Client: The target is a diguanylate cyclase from Desulfovibrio, possibly just one domain of it: MHEIPSFEPDLGMIERMLQIERYAWLSLTHDMGAVVSIDGRFEDVNTHWEAVTGHDESVLLGSYLVEYMHFDDRERALAELQSLITADVSTTSVIFRFQCNDGEYKRLSWNLMFSPEHECFFSTVKDVSESLMDKAIRYAYKDVLTGLGNRLFLMDTVPVWLDETQQKGKQLAVCFLDLDGFKQVNDTYGHRVGDLLLKKVAEKLVRYVPEECVVRLGGDEFVVVMRDVCSREDVAEALSRLIANINSPVLIEGQDCAVGVSVGVSIFPQDGGTLEELVQVADEAMYDVKRDGKNGFAFNPQTEDEAACGS

The starting design is a 67-residue minibinder: SMTQRERHELLIKQIIAALIRVAQAEDPGLTDDEKHQIVEDHLHLIGDYLIAKGSPEESARRLWAAR

Predicted starting complex, target first:
């Protein structure tokens, strides 16, 4: 004879239901999840901890959170946890350095709430370290002085833009810029003033095109890319305003500094099909400006105007 | 297939890993902060060394020597 199960749930079933709720919460986060007791021990962790920190679950469970905190972060982090216990706040967010299994630290952002009923903290934890590799990639594409794109950025980005421009049936201008009188600024006022001037020039250039379209190649040389242009006249109008703005003196540490700028322009696709060809044509046009009086712009004299964009 | 940008990003990672290995071999007592500082001191040169022929290890030794 089969007995009908008792109407009352057994303790094992209740415990399984509670575990399901804890795991459901931990399963919903894409980040690390942890339950930490009021006395600071790891009571539970989800499966993301080993991938981020290298610690096995068995090593973390029962260990004290504070033992993983960088010493200099401990007082601040523990004060935040205390504020949750005293109900000064309902939730808090704290970032501290957490020691991984290899002995290295990662900056982990903890979002926590305290449960008085369970005497524990429920938390989600995110690795907010910019990895050394990701930082290295970001800086490899930037000019250290100005924060603009550098030569590598130009080489890896503009060819993609040429393909996109071709597909749209539009044009792209490569403008090669060289500051007139920059050596004299350095000779008269020193390299620190010259470096500050280069930063001011960079700031002026990004007013006229998106920052990603401005590159410093080194020294006093810049490249400006104008995308999706319809005519040489549009480029010429923009360059006239840009040159006038660069010509305006800037005050740098009590010194009025003014420079001219010589600009050579090449137009894709008329002046070449590759970045290298376009830069060479622009550089030659820029040299002609310097020879012919500086502080101006020139296009490739071999190129005829194309019709304006349109039907 | 990988774009040119993706190839350069992979090479940057390999060069930085190699630079850390070179630094560790030259000074085994380096801390995490010191390793990070060594990488940061060389960030402005990495683009120049991507163009150079050679392995990531050869590029890392050039970066180390340039410090």
């Amino acid at each position: 004879m089969h007995e009908i199960p008792s109407f009352e749930p057994d303790l094992g079933m209740i415990e399984r239901m509670l575990q399901i709720e804890r795991y459901a919460w931990l399963s919903l986060t894409h980040d690390m999840g942890a339950v930490v007791s009021i006395d600071g021990r790891f009571e539970d962790v989800n499966t993301h901890w080993e991938a981020v920190t290298g610690h096995d679950e068995s090593v973390l469970l029962g260990s004290y959170l504070v033992e993983y905190m960088h010493f200099d972060d401990r007082e601040r982090a523990l004060a935040e946890l205390q504020s949750l216990i005293t109900a000064d706040v309902s939730t808090t967010s704290v970032i501290f350095r957490f020691q991984c299994n290899d002995g290295e630290y990662k900056r982990l952002s903890w979002n926590l709430m305290f449960s008085p009923e369970h005497e524990c903290f429920f938390s989600t934890v995110k690795d907010v370290s910019e990895s050394l590799m990701d930082k290295a990639i970001r800086y490899a594409y930037k000019d250290v002085l100005t924060g603009l794109g550098n030569r590598l950025f130009l080489m890896d980005t503009v060819p993609v833009w040429l393909d996109e421009t071709q597909q749209k049936g539009k044009q792209l201008a490569v403008c090669f810029l060289d500051l007139d009188g920059f050596k004299q600024v350095n000779d008269t006022y020193g390299h620190r003033v010259g470096d500050l001037l280069l930063k001011k020039v960079a700031e002026k250039l990004v007013r006229y095109v998106p920052e990603e379209c401005v590159v410093r190649l080194g020294g006093d040389e810049f490249v400006v890319v104008m995308r999706d242009v319809c005519s040489r006249e549009d480029v010429a109008e923009a360059l006239s305003r840009l040159i006038a703005n660069i010509n305006s003196p800037v005050l740098i540490e009590g010194q009025d500094c003014a420079v001219g700028v010589s600009v050579g322009v090449s137009i894709f696709p008329q002046d070449g099909g590759t970045l290298e060809e376009l830069v060479q044509v622009a550089d030659e046009a820029m040299y002609d400006v310097k020879r012919d009086g500086k502080n101006g712009f020139a296009f490739n004299p071999q190129t005829e105007d194309e019709a304006a964009c349109g039907s | 297939s990988m774009t040119q940008r993706e190839r350069h990003e992979l090479l940057i990672k390999q060069i930085i890993a190699a630079l850390i290995r070179v630094a560790q071999a030259e000074d085994p007592g380096l801390t995490d902060d010191e390793k990070h500082q060594i990488v940061e001191d060389h960030l402005h040169l990495i683009g120049d060394y991507l163009i150079a022929k050679g392995s990531p290890e050869e590029s890392a030794r050039r970066l180390w020597a340039a410090r």

Where do they meet?

Consultant: Two binder helices lie against a mostly helical site. Target residues L132, M133, A136, I137, A140 and L152 offer a nonpolar surface, flanked by charged K135 and D156. All structures and binding outcomes here are computed, with none measured. The baseline means the best design so far, beginning with the starting one.

Client: Binder H36, in the second helix, rests against target L132. Does H36Y reduce the hold on the target?

Consultant: No, the predicted hold is about the same, so the baseline stays. Tyrosine also rests on L132, suggesting that either ring can cover this leucine.

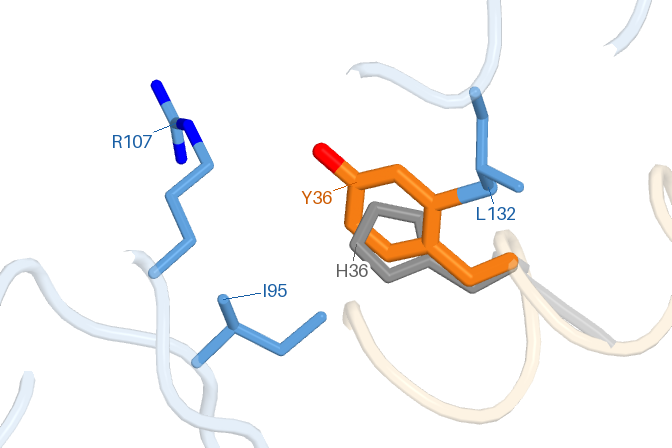
H36Y near target I95, R107 and L132, with the old binder laid onto the new pose, the old side chain gray, the new one orange and target residues blue. The close-ups each come from a single predicted structure, whose polar contacts are dashed; the text counts only contacts that most of the models share.

Client: Binder K13, in the first helix, touches target M133 and I137, while binder I46, in the second, touches target A140. Which binds more tightly, K13F+I46F or the baseline?

Consultant: The baseline is predicted to, and it stays. The variant has no reliable pose, so its contacts cannot be read. A rigid ring may fit poorly at either position, but the mutations cannot be separated.

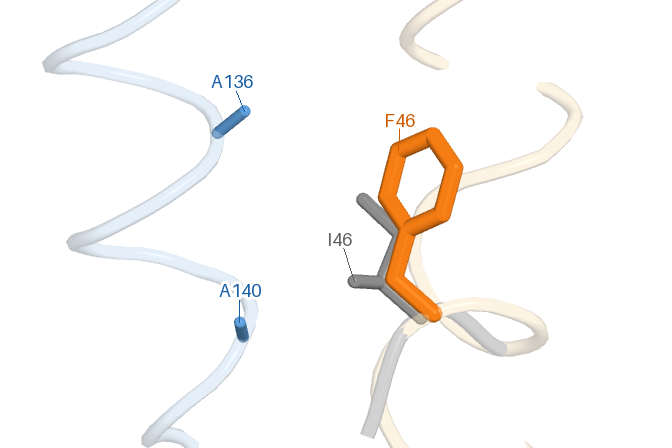
I46F beside target A136 and A140, with the variant laid onto the earlier design's pose.

Client: Binder L11 and L19, both in the first helix, make no steady contact with the target. Should I prioritize L11Q+L19F?

Consultant: Yes, predicted binding rises, and this becomes the baseline. Neither new residue contacts the target steadily, so the contacts do not explain the gain. Trading leucines for a polar amide and an aromatic ring might alter how the binder's own helices settle.

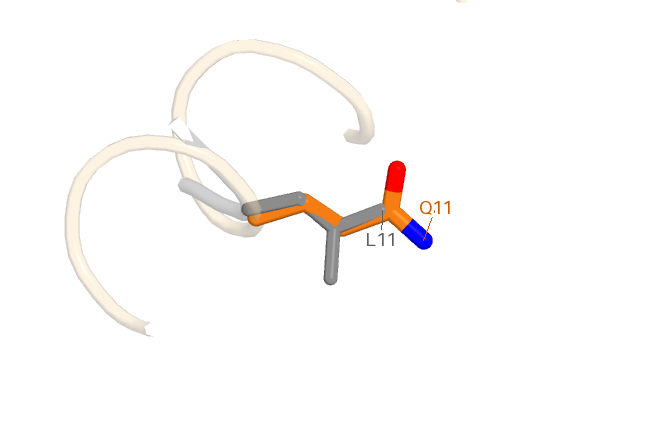
L11Q, with no target residue close enough to be drawn.

Client: In the second helix, binder H36 touches target L132 and binder I51 touches target R151. Is H36F+I51N better, worse or the same as the baseline?

Consultant: Worse in the prediction, so it is dropped. Phenylalanine still lies on L132, but asparagine has no steady partner. Since tyrosine is tolerated at binder position 36, I suspect the loss of isoleucine's nonpolar contact, though I51N is not tested alone.

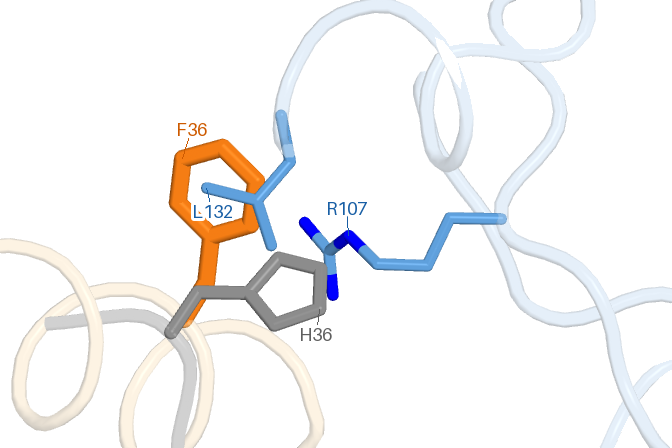
H36F near target R107 and L132, with the old binder laid onto the new pose.

Client: In that same helix, V39 touches target L132, and E40 touches L132 and forms a salt bridge with target K135. If we swap in V39T+E40V, does the binder hold on differently?

Consultant: Yes, it is predicted to lose a great deal of hold, and the baseline stays. The pose shifts, and both new residues only graze the target. Valine cannot pair with lysine's charge, and threonine brings a hydroxyl to a nonpolar contact. Either could contribute.

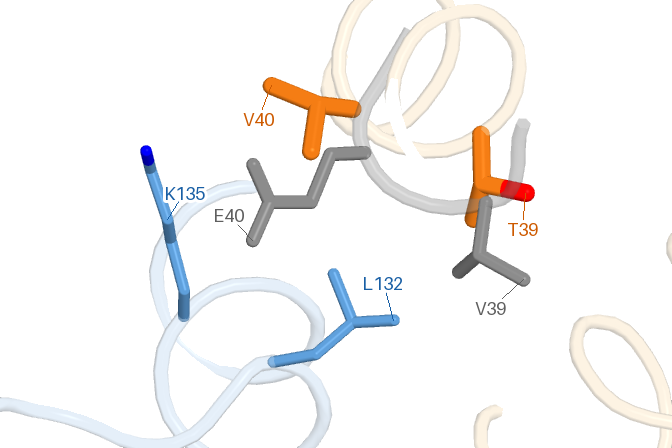
E40V and V39T with target L132 and K135.

Client: Early in the binder's first helix, Q4 just brushes target D156, while H8 hydrogen-bonds to D156 and lies against target L152. Does Q4K+H8F weaken the hold?

Consultant: Yes, the predicted hold falls sharply, so neither mutation is kept. No dependable pose emerges. Phenylalanine cannot supply histidine's hydrogen bond to the aspartate, which is a plausible cause, but the lysine may share the blame.

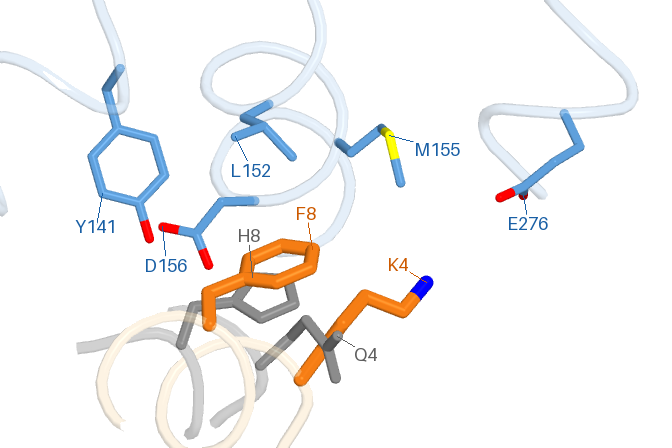
H8F and Q4K with target Y141, L152, M155, D156 and E276.

Client: Binder R5, in the first helix, lies against target Y141 and D156, and binder I46 against target A140. How does R5W+I46L compare with the baseline?

Consultant: The baseline is predicted to bind far more tightly and remains. This variant's placement is also uncertain. Tryptophan removes a positive charge beside an aspartate, and leucine branches differently from isoleucine. Both variants changing I46 lack a reliable pose, although each carries another mutation.

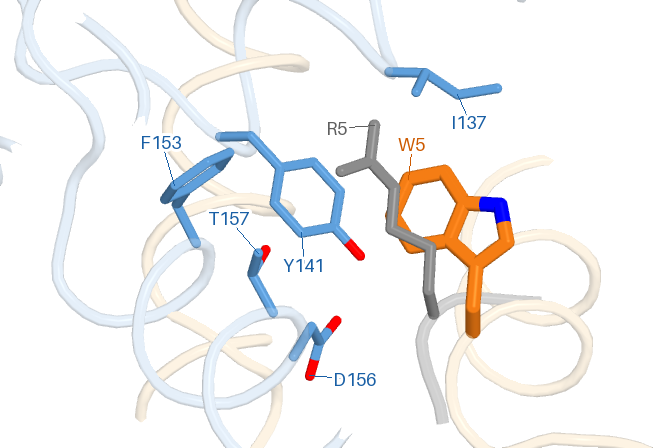
R5W near target I137, Y141, F153, D156 and T157, with the variant laid onto the earlier design's pose.

Client: Binder L30 and K53 sit in loops, without steady target contacts. Should L30I+K53G be high on my list to make?

Consultant: Yes, predicted binding improves, and both mutations join the baseline. The new residues also lack steady target contacts, leaving the gain unexplained. Glycine allows backbone angles that can ease a turn, but that is a guess, and isoleucine could matter too.

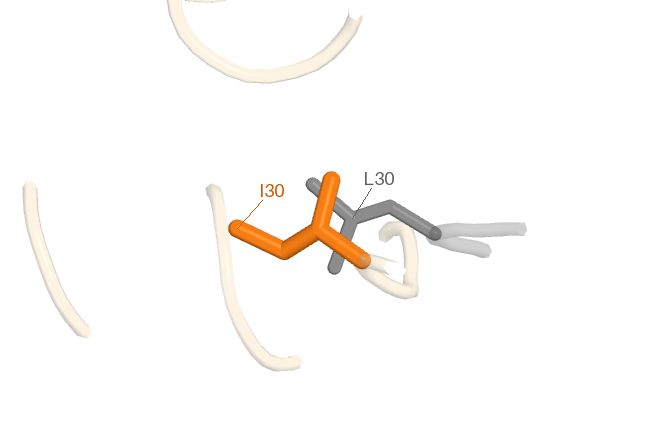
L30I, with no target residue near enough to be drawn.

Client: Binder Q4 only skims target D156 in this baseline. Is Q4N better, worse or the same?

Consultant: About the same in predicted binding, so Q4 stays. The shorter amide lightly touches target M155 and D156. Elsewhere, binder I16 loses contact with target A136, and binder I46 with target A140. Apparently either amide serves at this edge of the site.

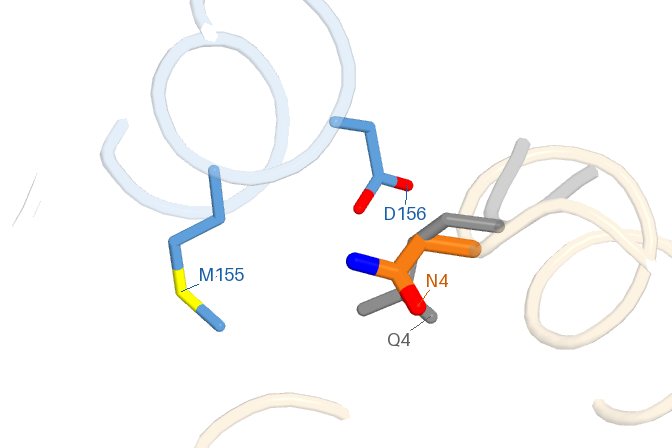
Q4N with target M155 and D156.

Client: Binder L43, in the second helix, sits against target K135, A136 and Y139. With L43G swapped in, does the hold change?

Consultant: Yes, it is predicted to hold on better, and L43G enters the baseline. Glycine hardly touches target Y139 and A140, and binder E40 loses its contact with L132. However, binder K13 gains contact with target I137, and binder I16 and F19 with target L132. Removing the leucine may let the first helix settle more snugly, outweighing glycine's usual cost to a helix.

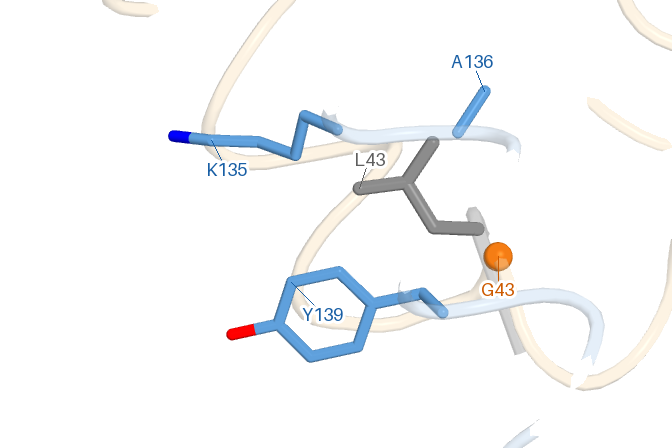
L43G with target K135, A136 and Y139.

Client: Binder R5 still touches target Y141 and D156, and G43 makes only glancing contact with target Y139 and A140. Does R5W+G43A loosen the hold?

Consultant: Yes, the predicted hold is reduced, and the baseline stands. Tryptophan retains arginine's partners and adds target F153, while alanine rests on Y139. But binder I12 loses target A140, and binder D32 replaces D33 in an unfavorable approach to the like-charged target E104. The lost positive charge or the added methyl could be responsible; added contacts need not help.

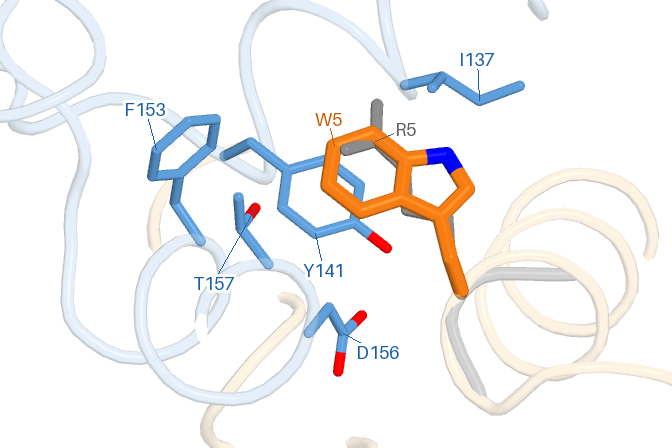
R5W with target I137, Y141, F153, D156 and T157.

Client: In the binder's second helix, D32 grazes target E104, and G47 grazes target A140 and L152. Which binds more tightly, D32E+G47A or the baseline?

Consultant: Neither; the predictions look equivalent, so the baseline is kept. Glutamate lies against E104 and alanine against L152, while binder T31 loses E104 and binder I51 loses target R151 and L152. The gains and losses may cancel.

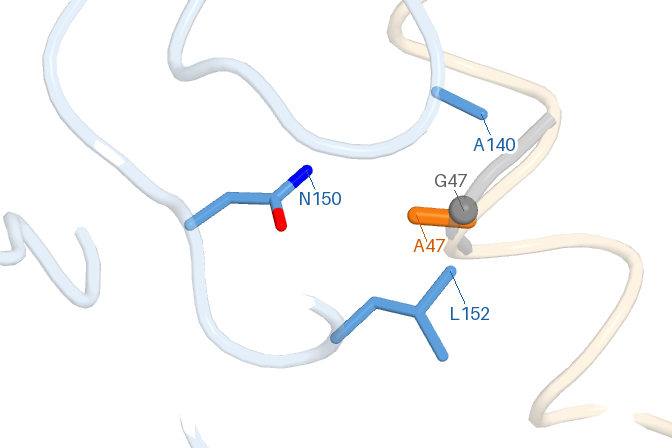
G47A with target A140, N150 and L152.

Client: Binder H36 now touches target L132 and K135 and hydrogen-bonds to K135. Binder G54, in a loop, has no steady target contact. Should I prioritize H36R+G54I?

Consultant: There is no particular reason to; predicted binding is about unchanged, as the baseline stays. Arginine keeps both contacts but hydrogen-bonds to the backbone of target E130 instead, perhaps an even trade. Isoleucine finds no steady partner on the target.

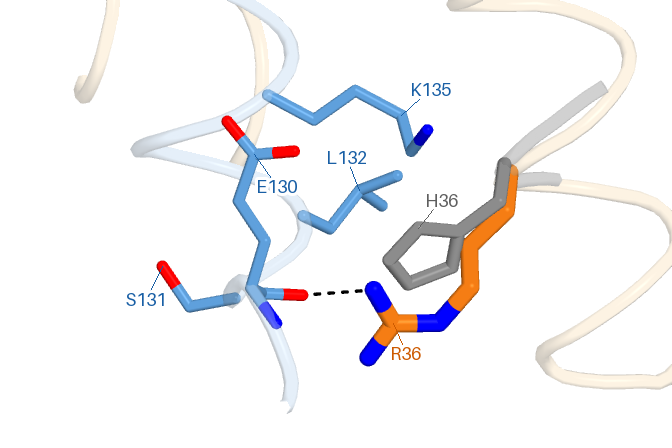
H36R with target E130, S131, L132 and K135.

Client: Binder I12, in the first helix, sits on target A136, I137 and A140, and binder R5 on target Y141 and D156. Is R5M+I12F better, worse or the same?

Consultant: Much worse by prediction, and it is set aside. Methionine keeps arginine's contacts without its charge. Phenylalanine leaves A136 and reaches target Y141 and L152, while binder Q4 loses its baseline hydrogen bonds to target D156 and the M155 backbone. The ring may be too bulky, though the missing charge could matter as well.

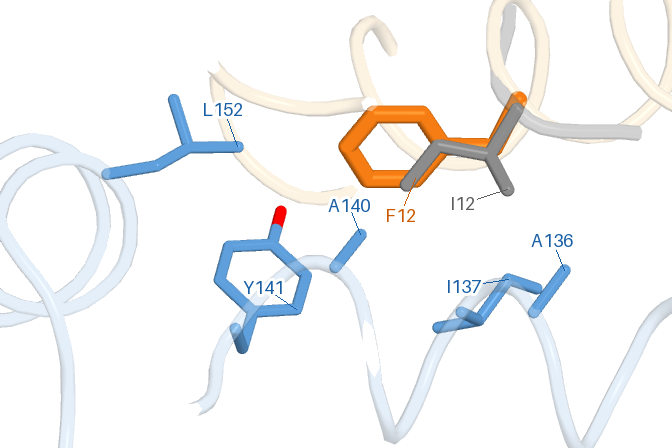
I12F with target A136, I137, A140, Y141 and L152.

Client: Binder I12 has those same partners, and H36 lies on target L132 and K135, hydrogen-bonding to the lysine. Does swapping in I12M+H36M change the hold?

Consultant: Yes, it is predicted to lose hold, so the baseline remains. M12 trades target A136 for Y141. M36 keeps its neighbors and adds target S131, but lacks the hydrogen bond. Binder K13 also loses target I137, and binder F19 loses target L132. Both replacements for I12 give up A136, hinting that its compact branched shape matters, but neither is tested alone.

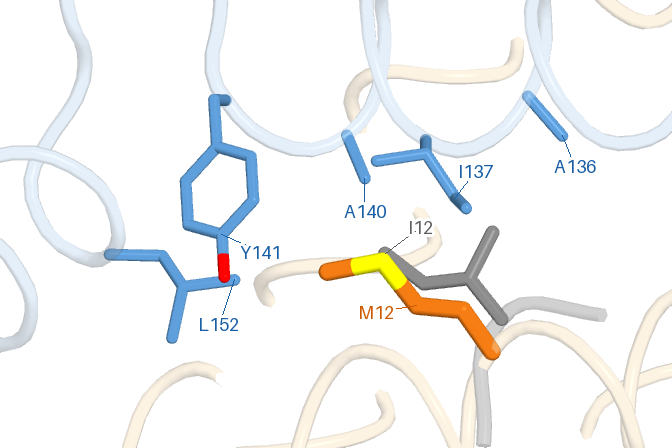
I12M with target A136, I137, A140, Y141 and L152.

Client: Which design is best overall?

Consultant: The one carrying L11Q+L19F+L30I+L43G+K53G. It is predicted to bind far better than the start, with a confidently modelled interface. Its sequence is: SMTQRERHELQIKQIIAAFIRVAQAEDPGITDDEKHQIVEDHGHLIGDYLIAGGSPEESARRLWAAR

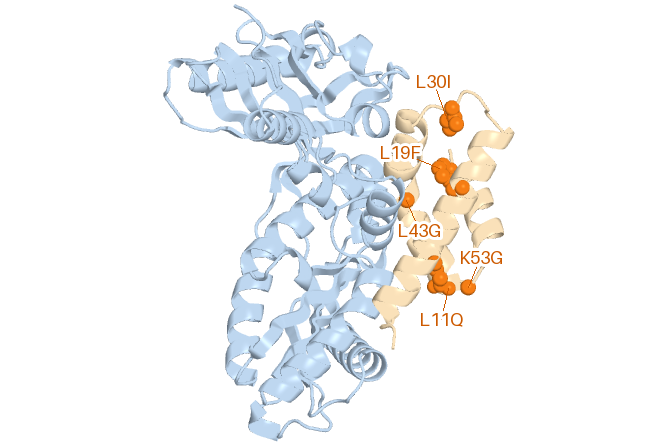
The whole final complex, with the target pale blue, the binder pale orange and side chains that differ from the start as orange spheres.

Client: What does this target want from a binder?

Consultant: The predictions favor a close-fitting nonpolar center: binder I12 on target A136, I137 and A140, I46 on A140, and I16, F19, I20 and V39 around target L132. Binder I51 adds nonpolar contact with target R151, L152 and M155. Position 43 does better as glycine than leucine.

Around that center, they favor polar partners: binder H8 and positively charged R5 beside target D156, an amide at position 4, and acidic E40 paired with target K135. Binder position 36 appears to tolerate histidine, tyrosine or arginine.

They argue against aromatic bulk at binder positions 12 and 46, polar replacements at 39 and 51, and nonpolar ones at 5, 8 and 40. Those warnings come from paired mutations, so each is provisional.